The target is a YbaB/EbfC family nucleoid-associated protein from Phycisphaerae: MFDSLKAAGALAGLMKNKEGLKAAGERVRAKLADLRATGQSGGGAVRVTVDGQMKVLEVKLDPALGKHLFAEEGMAELAGNLIAEAVNDALRQSQMMAQRELAREAEAMGLPDMPGLDKLMGG

The starting binder is an antibody Fv: VH: QVQLVQSGAEVKKPGASVKVSCKASGYTFTYYPMHWVRQAPGQGLEWMGYIEPSDDYAKYNEKFKGKATMTSDTSASTAYMELSSLRSDDTAVYYCARGWWSDEAFTYWGQGTTVTVSS VL: DIVMTQSPSTLSASVGDRVTITCKASQSIDDYLAWYQQKPGKAPKLLISDAKKLKSGVPSRFSGSGSGTEFTLTISSLQPDDFATYFCQQDDQYPITFGQGTKLEIK

This is the structural model for those sequences.
């Protein structure tokens, strides 16, 4: 039984160390601002760069895609769909980066494997 | 304790499909991504992708797009990986894996499912 | 993709030897590196994460070092249970990639 006693002890320690918890959150937040990920769609025709705080930093379109936007009916909708796909891919990667960094910080604090805690600490 | 139990070995002919399962226990299945890793005979490890059971989002290694399809059944706490249009070079052991929390250094591994593709 | 290159490919050693396995990344991965041990017919076992963090239940004779592009796994005094294949892995960016492995054999 990975047991409620170990989880309760970890939570009690966390509650006693409010200053350590705040410092951990600030470390994670600062680290995430420095991380980068690139999402893509259309085989790389759209590339989106985000940071670990889910901020979109850059959207790049293949020049061939931009060329077609005004030449053919329906290409604006296709381009819009590809952009949305690439943005969502990038944002998913940002979410995963945040969860990974929270996991690393939780382990450094001695917390047990506790489902959902990384999501609660902000992602 | 976290356990990942995979389906048994499969022998398939070229062109067939196979669906490997990974049943999770000891944690809330929807809270964590499930990764898939393959290992061809005598070879290293290759990351195939992950699925998030909470909303069925899957991220694939580009090498396996069109070959692999990852799904999950949250009511059964089970992740699946389907391989289509099997070829002999799909012969490998396929592992499901999960990190501590959502880490991507994998603490928990299934026992592996051997898929053999032969004529 | 980040290429992880291990050396040597095969290492022969005796019980009690100090052994070192090197992993080189094709670009900086900060400390997003893990080491695994794998025995025939078994799943990999995570030994070290974050380049240097020894996982619970792993003997203290295992240690990791390095950051950036060059990383080392050291076994300070080889035991019979340590004859296995070792893999490094990066998780700095997708796709997650592994080294090709180092087989540690008994001399």
């Amino acid at each position: 039984m990975f047991d409620s006693l170990k989880a309760a002890g970890a939570l009690a320690g966390l509650m006693k160390n409010k200053e350590g918890l705040k410092a951990a959150g600030e470390r994670v937040r600062a680290k995430l601002a420095d991380l980068r990920a690139t999402g893509q769609s259309g085989g790389g025709a759209v590339r989106v760069t985000v940071d670990g705080q889910m901020k979109v930093l850059e959207v790049k379109l293949d020049p061939a895609l931009g060329k077609h936007l005004f030449a053919e009916e329906g290409m604006a909708e296709l381009a819009g769909n590809l952009i949305a796909e690439a943005v969502n891919d990038a944002l998913r990667q940002s979410q995963m980066m945040a969860q990974r960094e929270l996991a690393r910080e939780a382990e450094a604090m001695g917390l047990p494997d506790m489902p959902g805690l990384d999501k609660l600490m902000g992602g | 304790q976290v356990q990942l139990v995979q389906s048994g070995a499969e022998v398939k002919k070229p062109g067939a499909s196979v669906k490997v399962s990974c049943k999770a226990s000891g944690y809330t299945f929807t809270y964590y991504p499930m990764h898939w890793v393959r290992q061809a005979p005598g070879q290293g490890l290759e990351w195939m992708g992950y699925i998030e059971p909470s909303d069925d989002y899957a991220k694939y290694n580009e090498k396996f797009k069109g070959k692999a399809t990852m799904t999950s059944d949250t009511s059964a706490s089970t992740a699946y990986m389907e391989l289509s249009s099997l070829r002999s070079d799909d012969t490998a052991v396929y592992y499901c894996a999960r990190g501590w929390w959502s880490d991507e250094a994998f603490t928990y591994w299934g026992q592996g499912t051997t898929v053999t593709v032969s004529s | 993709d980040i290429v992880m290159t291990q050396s040597p490919s095969t290492l022969s050693a005796s019980v009690g030897d100090r052994v070192t396995i090197t992993c080189k990344a094709s670009q900086s991965i900060d400390d997003y590196l893990a080491w695994y041990q794998q025995k025939p017919g078994k799943a990999p076992k995570l030994l070290i994460s974050d380049a240097k963090k020894l996982k619970s239940g792993v003997p203290s004779r295992f240690s990791g070092s390095g950051s950036g592009t060059e990383f080392t796994l050291t076994i300070s005094s080889l035991q019979p249970d340590d004859f296995a294949t070792y893999f490094c892995q990066q998780d700095d960016q997708y796709p997650i990639t592994f080294g090709q492995g180092t087989k540690l054999e008994i001399k």

The site runs along a helical stretch of the target, where charged Asp89, Arg92, Arg100, Glu101, Arg104 and Glu107 lie among Gln93, Met96 and Gln99, and continues into a loop from Leu111 to Pro115. Binder residues are marked VH or VL, and unmarked residues belong to the target. Numbering is sequential along each chain. All structures and binding outcomes here are computed, and none has been measured.

## Variant 1

VH Tyr57 hydrogen-bonds to Asp89 and rests against Arg92, while VL Asp31 forms a salt bridge with Arg104. Does VH Tyr57→Trp + VL Asp31→Gln leave affinity intact?

No, predicted affinity drops sharply. The complex cannot be modelled reliably, so there are no new contacts to interpret, and either change could be responsible.

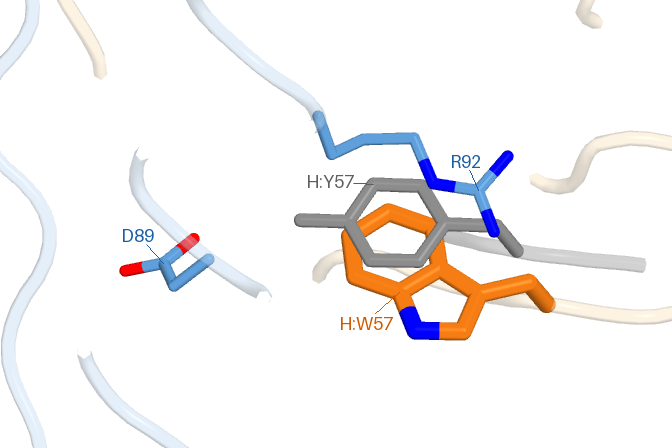
VH Tyr57→Trp is shown with the old side chain in gray, the new one in orange, and target Asp89 and Arg92 in blue. Dashes in these pictures mark polar contacts in a single prediction; the description keeps to bonds found in a majority of the models.

## Variant 2

VH Trp101, in CDR-H3, touches Ala103, Ala106, Asp113, Leu117 and Asp118 and hydrogen-bonds to the Pro112 backbone. After VH Trp101→Gly, how well does this binder bind?

Probably better than before, the prediction says, and the change is kept. A hydrogen bond from this position's backbone to Asp113 survives, and VH Ser102 now meets Gln99, although VL Asp30 loses its salt bridge with Lys31. Removing the bulky ring may let the loop settle more comfortably.

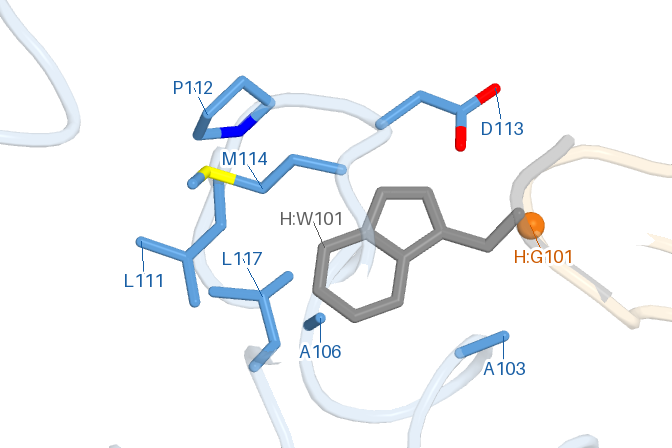
VH Trp101→Gly is shown with target residues including Ala103, Ala106, Pro112 and Asp113.

## Variant 3

VH Tyr57 still bonds to Asp89 and lies against Arg92. If you tried VH Tyr57→Trp alone, what outcome would you anticipate?

Essentially no change in predicted binding, so tyrosine stays. Tryptophan gives up the hydrogen bond but still covers Arg92, and VH Thr28 picks up Pro115. The ring may matter more than the hydroxyl. This casts suspicion on VL Asp31→Gln in variant 1, though that variant had a different background.

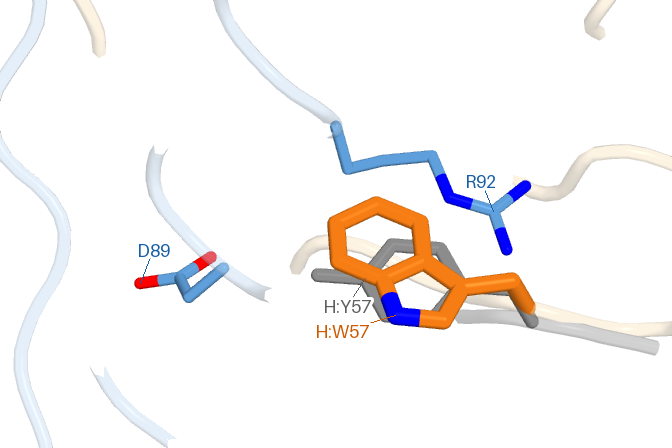
VH Tyr57→Trp is shown beside target Asp89 and Arg92.

## Variant 4

VH Tyr57 engages Asp89 and Arg92, whereas VL Asp92 only grazes Arg100. Is VH Tyr57→Ala + VL Asp92→Glu expected to enhance or reduce affinity?

It is expected to reduce it, and the pair is dropped. Alanine scarcely reaches Arg92, and the glutamate only brushes Met97 and Arg100. Losing the ring is a plausible cause, but neither change is tested alone.

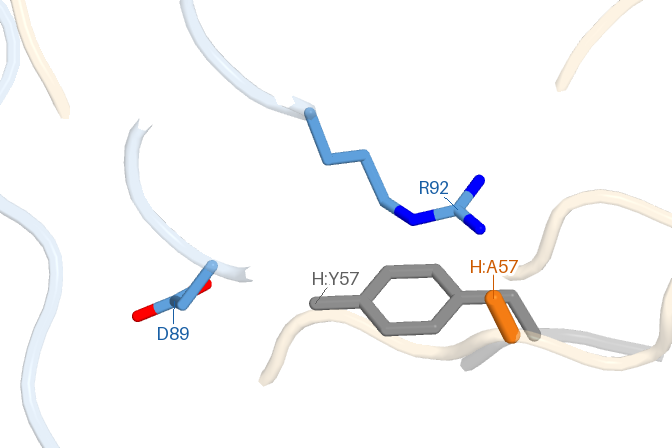
VH Tyr57→Ala is shown beside target Asp89 and Arg92.

## Variant 5

VH Trp100 nestles among Ala103, Ala106, Glu107, Leu111, Pro112 and Asp113. Does VH Trp100→Lys render the binder less effective?

No, it is predicted to be about equally effective, and tryptophan stays. Lysine keeps only Asp113, now through a salt bridge, while VH Arg98 loses its own bridge to that residue. New charge pairs, including VL Asp30 with Lys31 and VL Asp91 with Arg100, may offset the lost packing.

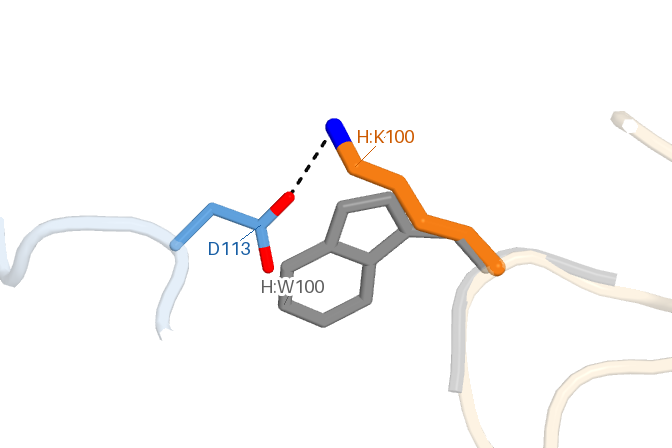
VH Trp100→Lys is shown with target Asp113, the old binder overlaid on the new pose.

## Variant 6

VL Tyr94, in CDR-L3, leans on Gln93. Does VL Tyr94→Asn leave affinity intact?

No, computed affinity drops, and the change is set aside. Asparagine makes only glancing contact with Gln93, which suggests that a short polar side chain covers too little of this part of the helix.

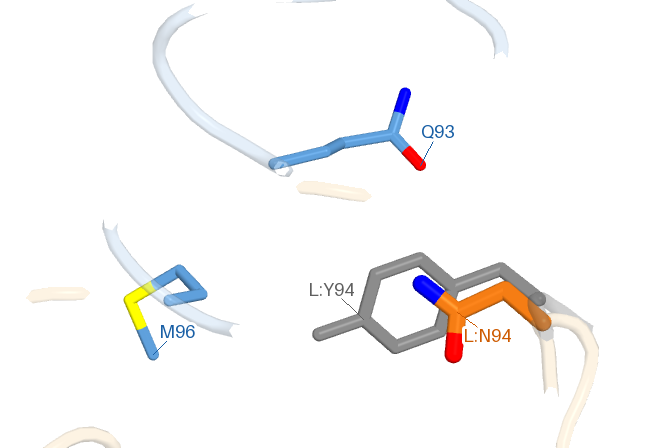
VL Tyr94→Asn is shown with target Gln93 and Met96.

## Variant 7

VL Lys55, in CDR-L2, forms a salt bridge with Glu107. After VL Lys55→Tyr, how well does this binder bind?

It is predicted to bind far less well, so lysine stays. Tyrosine finds no stable partner, and a new hydrogen bond from VL Tyr32 to Arg104 does not make up the difference. Glu107 appears to need the positive charge opposite it.

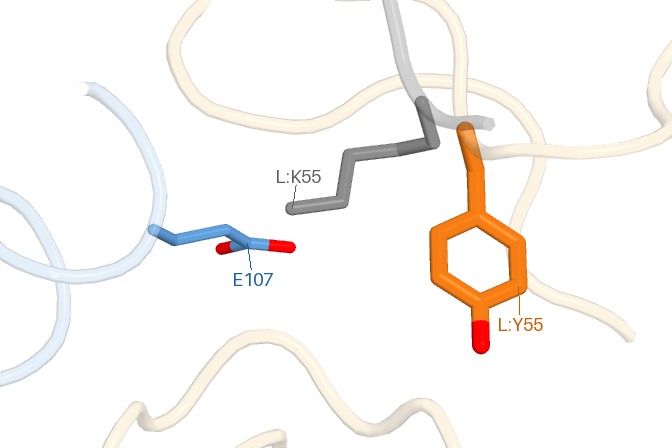
VL Lys55→Tyr is shown with target Glu107.

## Variant 8

VL Tyr32, in CDR-L1, sits against Leu35, Arg100, Glu101 and Arg104 and hydrogen-bonds to Glu101. If you tried VL Tyr32→Asn, what would you anticipate?

A steep decline in predicted binding, and the change is rejected. No dependable arrangement of the complex emerges. Asparagine can form hydrogen bonds, but probably lacks the reach and flat surface to fit among these long side chains.

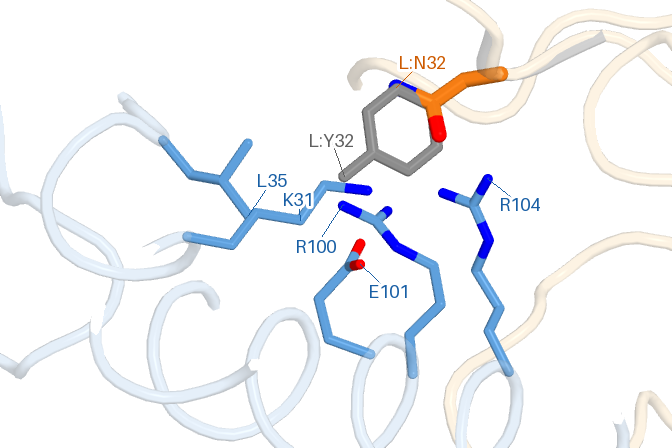
VL Tyr32→Asn is overlaid on the earlier design's pose, with target Lys31, Leu35, Arg100, Glu101 and Arg104.

## Variant 9

VH Ser102, in CDR-H3, rests on Gln99. Is VH Ser102→Gly expected to enhance or reduce affinity?

It is expected to enhance it, and joins VH Gly101 in the best design so far. Glycine itself hardly meets Gln99, but neighbouring VH Asp103 now lies against Arg100 and is no longer near the like-charged Glu107. A more flexible backbone may let the loop escape that repulsion.

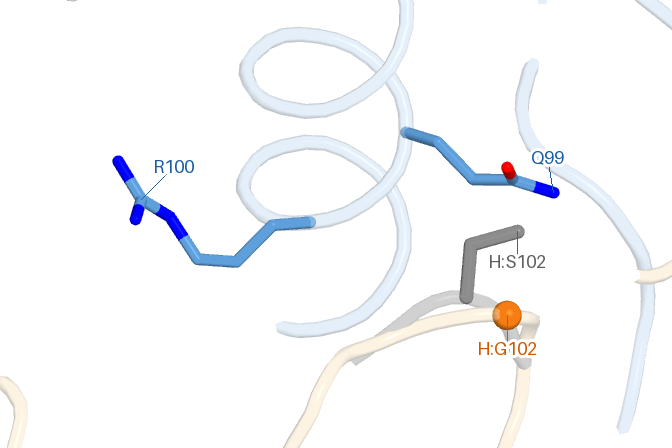
VH Ser102→Gly is shown with target Gln99 and Arg100.

## Variant 10

VH Ala105 has no lasting contact with the target, and VL Tyr94 lies against Gln93. Does VH Ala105→Leu + VL Tyr94→Leu render the binder less effective?

No, it is modelled as more effective, and both changes are carried forward. VL Leu94 reaches Met96 as well as Gln93, while VH Leu105 still has no steady partner. The VL Asp92 backbone gains a hydrogen bond to Arg100, and VH Pro33 leaves Met96. Leucine plausibly suits the nonpolar methionine, but the VH change could contribute indirectly.

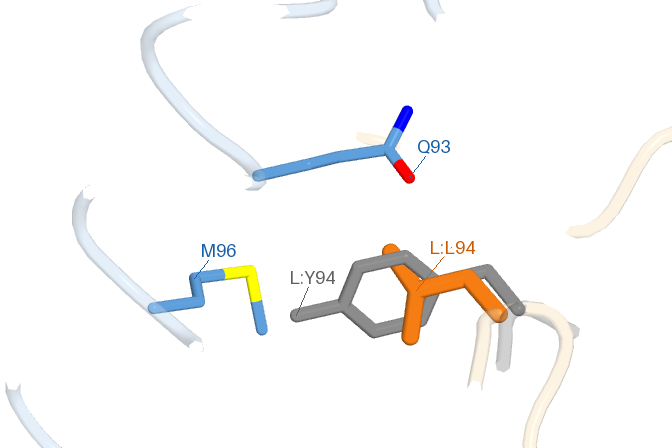
VL Tyr94→Leu is shown with target Gln93 and Met96.

## Variant 11

VL Tyr32 now hydrogen-bonds to both Arg100 and Glu101, and also touches Leu35 and Arg104. Does VL Tyr32→Gln leave affinity intact?

No, predicted affinity falls a long way, and tyrosine stays. As with asparagine, the binder cannot be placed with confidence. A longer amide is apparently no substitute for the ring and its hydroxyl.

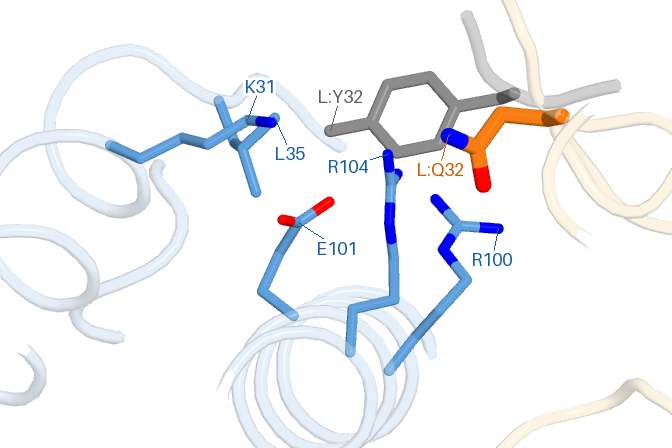
VL Tyr32→Gln is shown with target Lys31, Leu35, Arg100, Glu101 and Arg104.

## Variant 12

VH Thr30 just brushes Lys119, and VH Tyr57 holds Asp89 and Arg92. After VH Thr30→Phe + VH Tyr57→Asp, how well does this binder bind?

Much less well, by prediction, so neither is kept. Phenylalanine makes no consistent contact. The new aspartate forms a salt bridge with Arg92, but VH Asp55 loses its own, and VH Tyr50 comes off Met96. Giving up a ring merely to relocate a salt bridge may be the cost, though the changes are not separated.

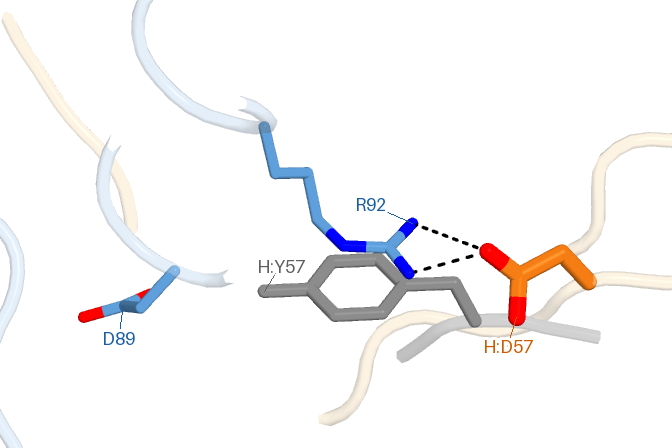
VH Tyr57→Asp is shown beside target Asp89 and Arg92.

## Variant 13

VH Tyr31, in CDR-H1, lies against Pro115 and Lys119. If you tried VH Tyr31→Ser, what would you anticipate?

Essentially no change in computed binding, and serine is not adopted. It still touches Pro115, and VH Tyr32 gains hydrogen bonds to Asp113 and the Met114 backbone. These may balance the losses, which include the salt bridge from VH Glu52 to Lys119.

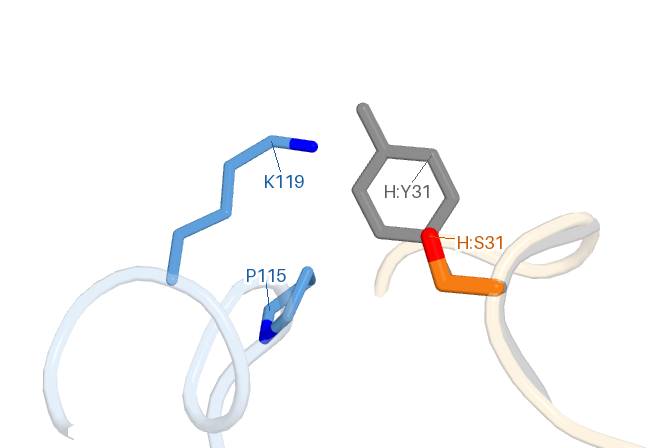
VH Tyr31→Ser is shown with target Pro115 and Lys119.

## Variant 14

VH Gly102 lightly touches Gln99, and VH Asp103 now only skims Arg100 and Ala103. Is VH Gly102→Glu + VH Asp103→Glu expected to enhance or reduce affinity?

It is expected to reduce it greatly, and the pair is discarded. VH Glu102 ends up near Asp118, and VH Glu103 near Asp113. The binder shifts, and VH Arg98 loses its salt bridge with Asp113. Repulsion between acids is the likely reason, perhaps along with lost glycine flexibility.

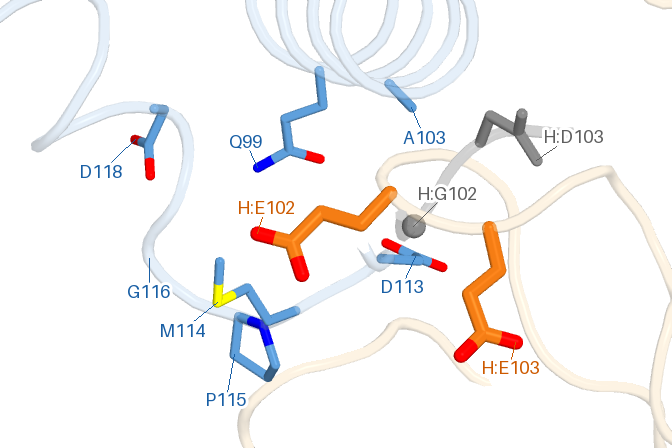
VH Gly102→Glu + VH Asp103→Glu is shown with target residues including Gln99, Ala103, Asp113 and Asp118.

## Variant 15

The VH Gly101 backbone hydrogen-bonds to Gln99 and Asp113, and VL Leu94 covers Gln93 and Met96. Does VH Gly101→Glu + VL Leu94→Gln render the binder less effective?

Yes, it is predicted to be less effective, and neither change is retained. The glutamate sits near Asp113, and the glutamine keeps Gln93 but loses Met96. The binder moves, taking VH Tyr31 and VH Tyr32 off Pro115. Charge repulsion and lost nonpolar contact could both contribute.

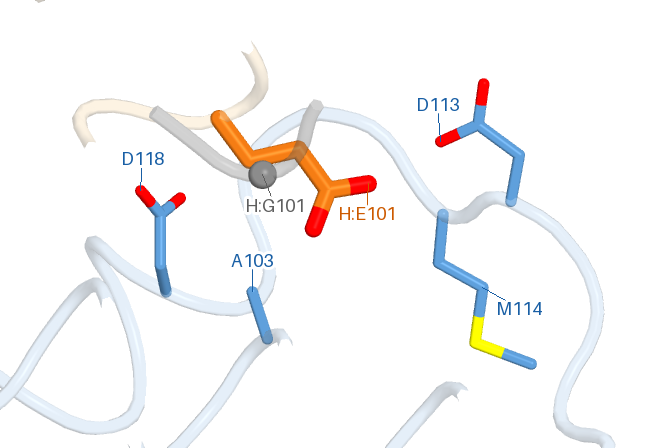
VH Gly101→Glu is shown with target Ala103, Asp113, Met114 and Asp118.

## Variant 16

VH Trp100 spans helix and loop residues from Ala103 to Asp113, while VL Leu94 meets Gln93 and Met96. Does VH Trp100→Tyr + VL Leu94→Pro leave affinity intact?

No, modelled affinity drops steeply, and the best design so far stands. Tyrosine touches Asp113 and hydrogen-bonds to the Leu111 and Asp113 backbones, but loses the wider packing. Proline keeps only Gln93. Since lysine at VH 100 sheds similar packing without penalty, the cause may be the proline, tyrosine's lack of a compensating charge, or both.

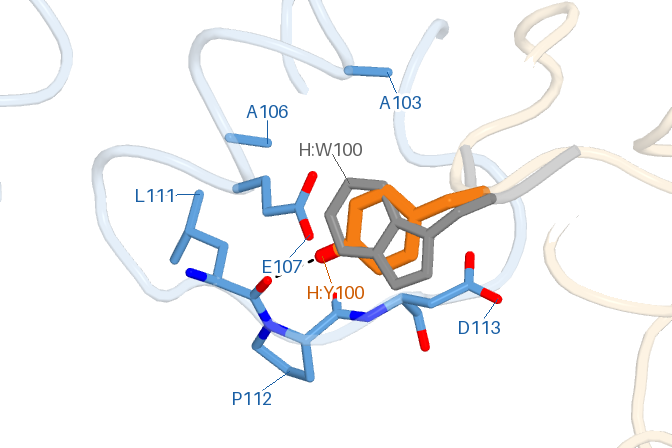
VH Trp100→Tyr is shown with target Ala103, Ala106, Glu107, Leu111, Pro112 and Asp113.

## Variant 17

VH Glu104, in CDR-H3, rests against Met96. After VH Glu104→Thr, how well does this binder bind?

It is predicted to bind about as well as before, and glutamate stays. Threonine also meets Met96, so that contact seems not to need a charge. Arg104 gains contacts with VH Asp103 and VH Leu105 while losing some with VL, apparently an even trade.

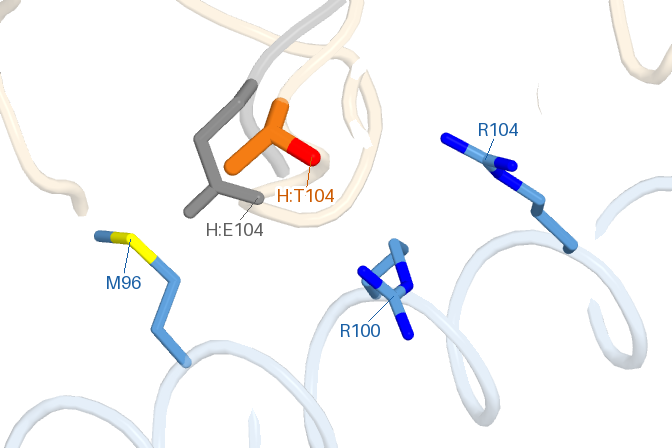
VH Glu104→Thr is shown with target Met96, Arg100 and Arg104.

## The resulting design

The best design overall is variant 10, which carries VH Trp101→Gly + VH Ser102→Gly + VH Ala105→Leu + VL Tyr94→Leu and is predicted to bind far better than the start.

Its sequence is: VH: QVQLVQSGAEVKKPGASVKVSCKASGYTFTYYPMHWVRQAPGQGLEWMGYIEPSDDYAKYNEKFKGKATMTSDTSASTAYMELSSLRSDDTAVYYCARGWGGDELFTYWGQGTTVTVSS VL: DIVMTQSPSTLSASVGDRVTITCKASQSIDDYLAWYQQKPGKAPKLLISDAKKLKSGVPSRFSGSGSGTEFTLTISSLQPDDFATYFCQQDDQLPITFGQGTKLEIK

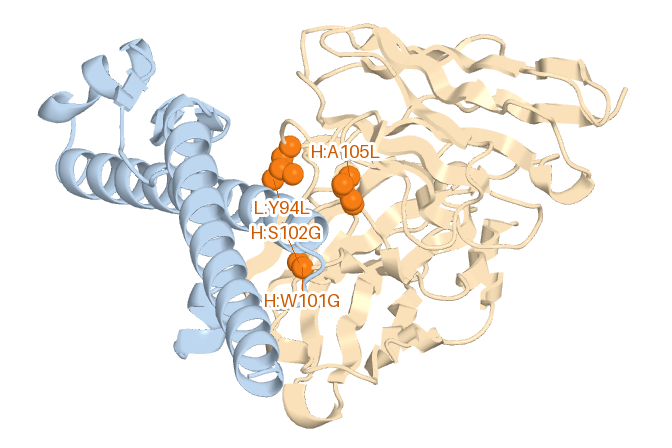
The final complex is shown with the target in pale blue, the binder in pale orange, and side chains that differ from the start as orange spheres.

Along the target's helical stretch, the predictions favor aromatic rings against long charged side chains, backed by salt bridges. The clearest cases are VL Tyr32 among Arg100, Glu101 and Arg104, and VL Lys55 opposite Glu107. With support partly from paired changes, they also favor an aromatic ring at VH 57 against Arg92, aspartate at VL 31 near Arg104, and leucine at VL 94 over Gln93 and Met96, accompanied by VH Leu105.

Near the target's loop, they favor glycine at VH 101 and VH 102, with either tryptophan's broad packing or lysine's salt bridge to Asp113 at VH 100. VH 31 and VH 104 tolerate smaller polar side chains. The predictions argue against amides at VL 32 or VL 94, losing the charge at VL 55 and, less certainly, proline at VL 94 or glutamates at VH 101 to 103, where they face the target's acidic Asp113 and Asp118.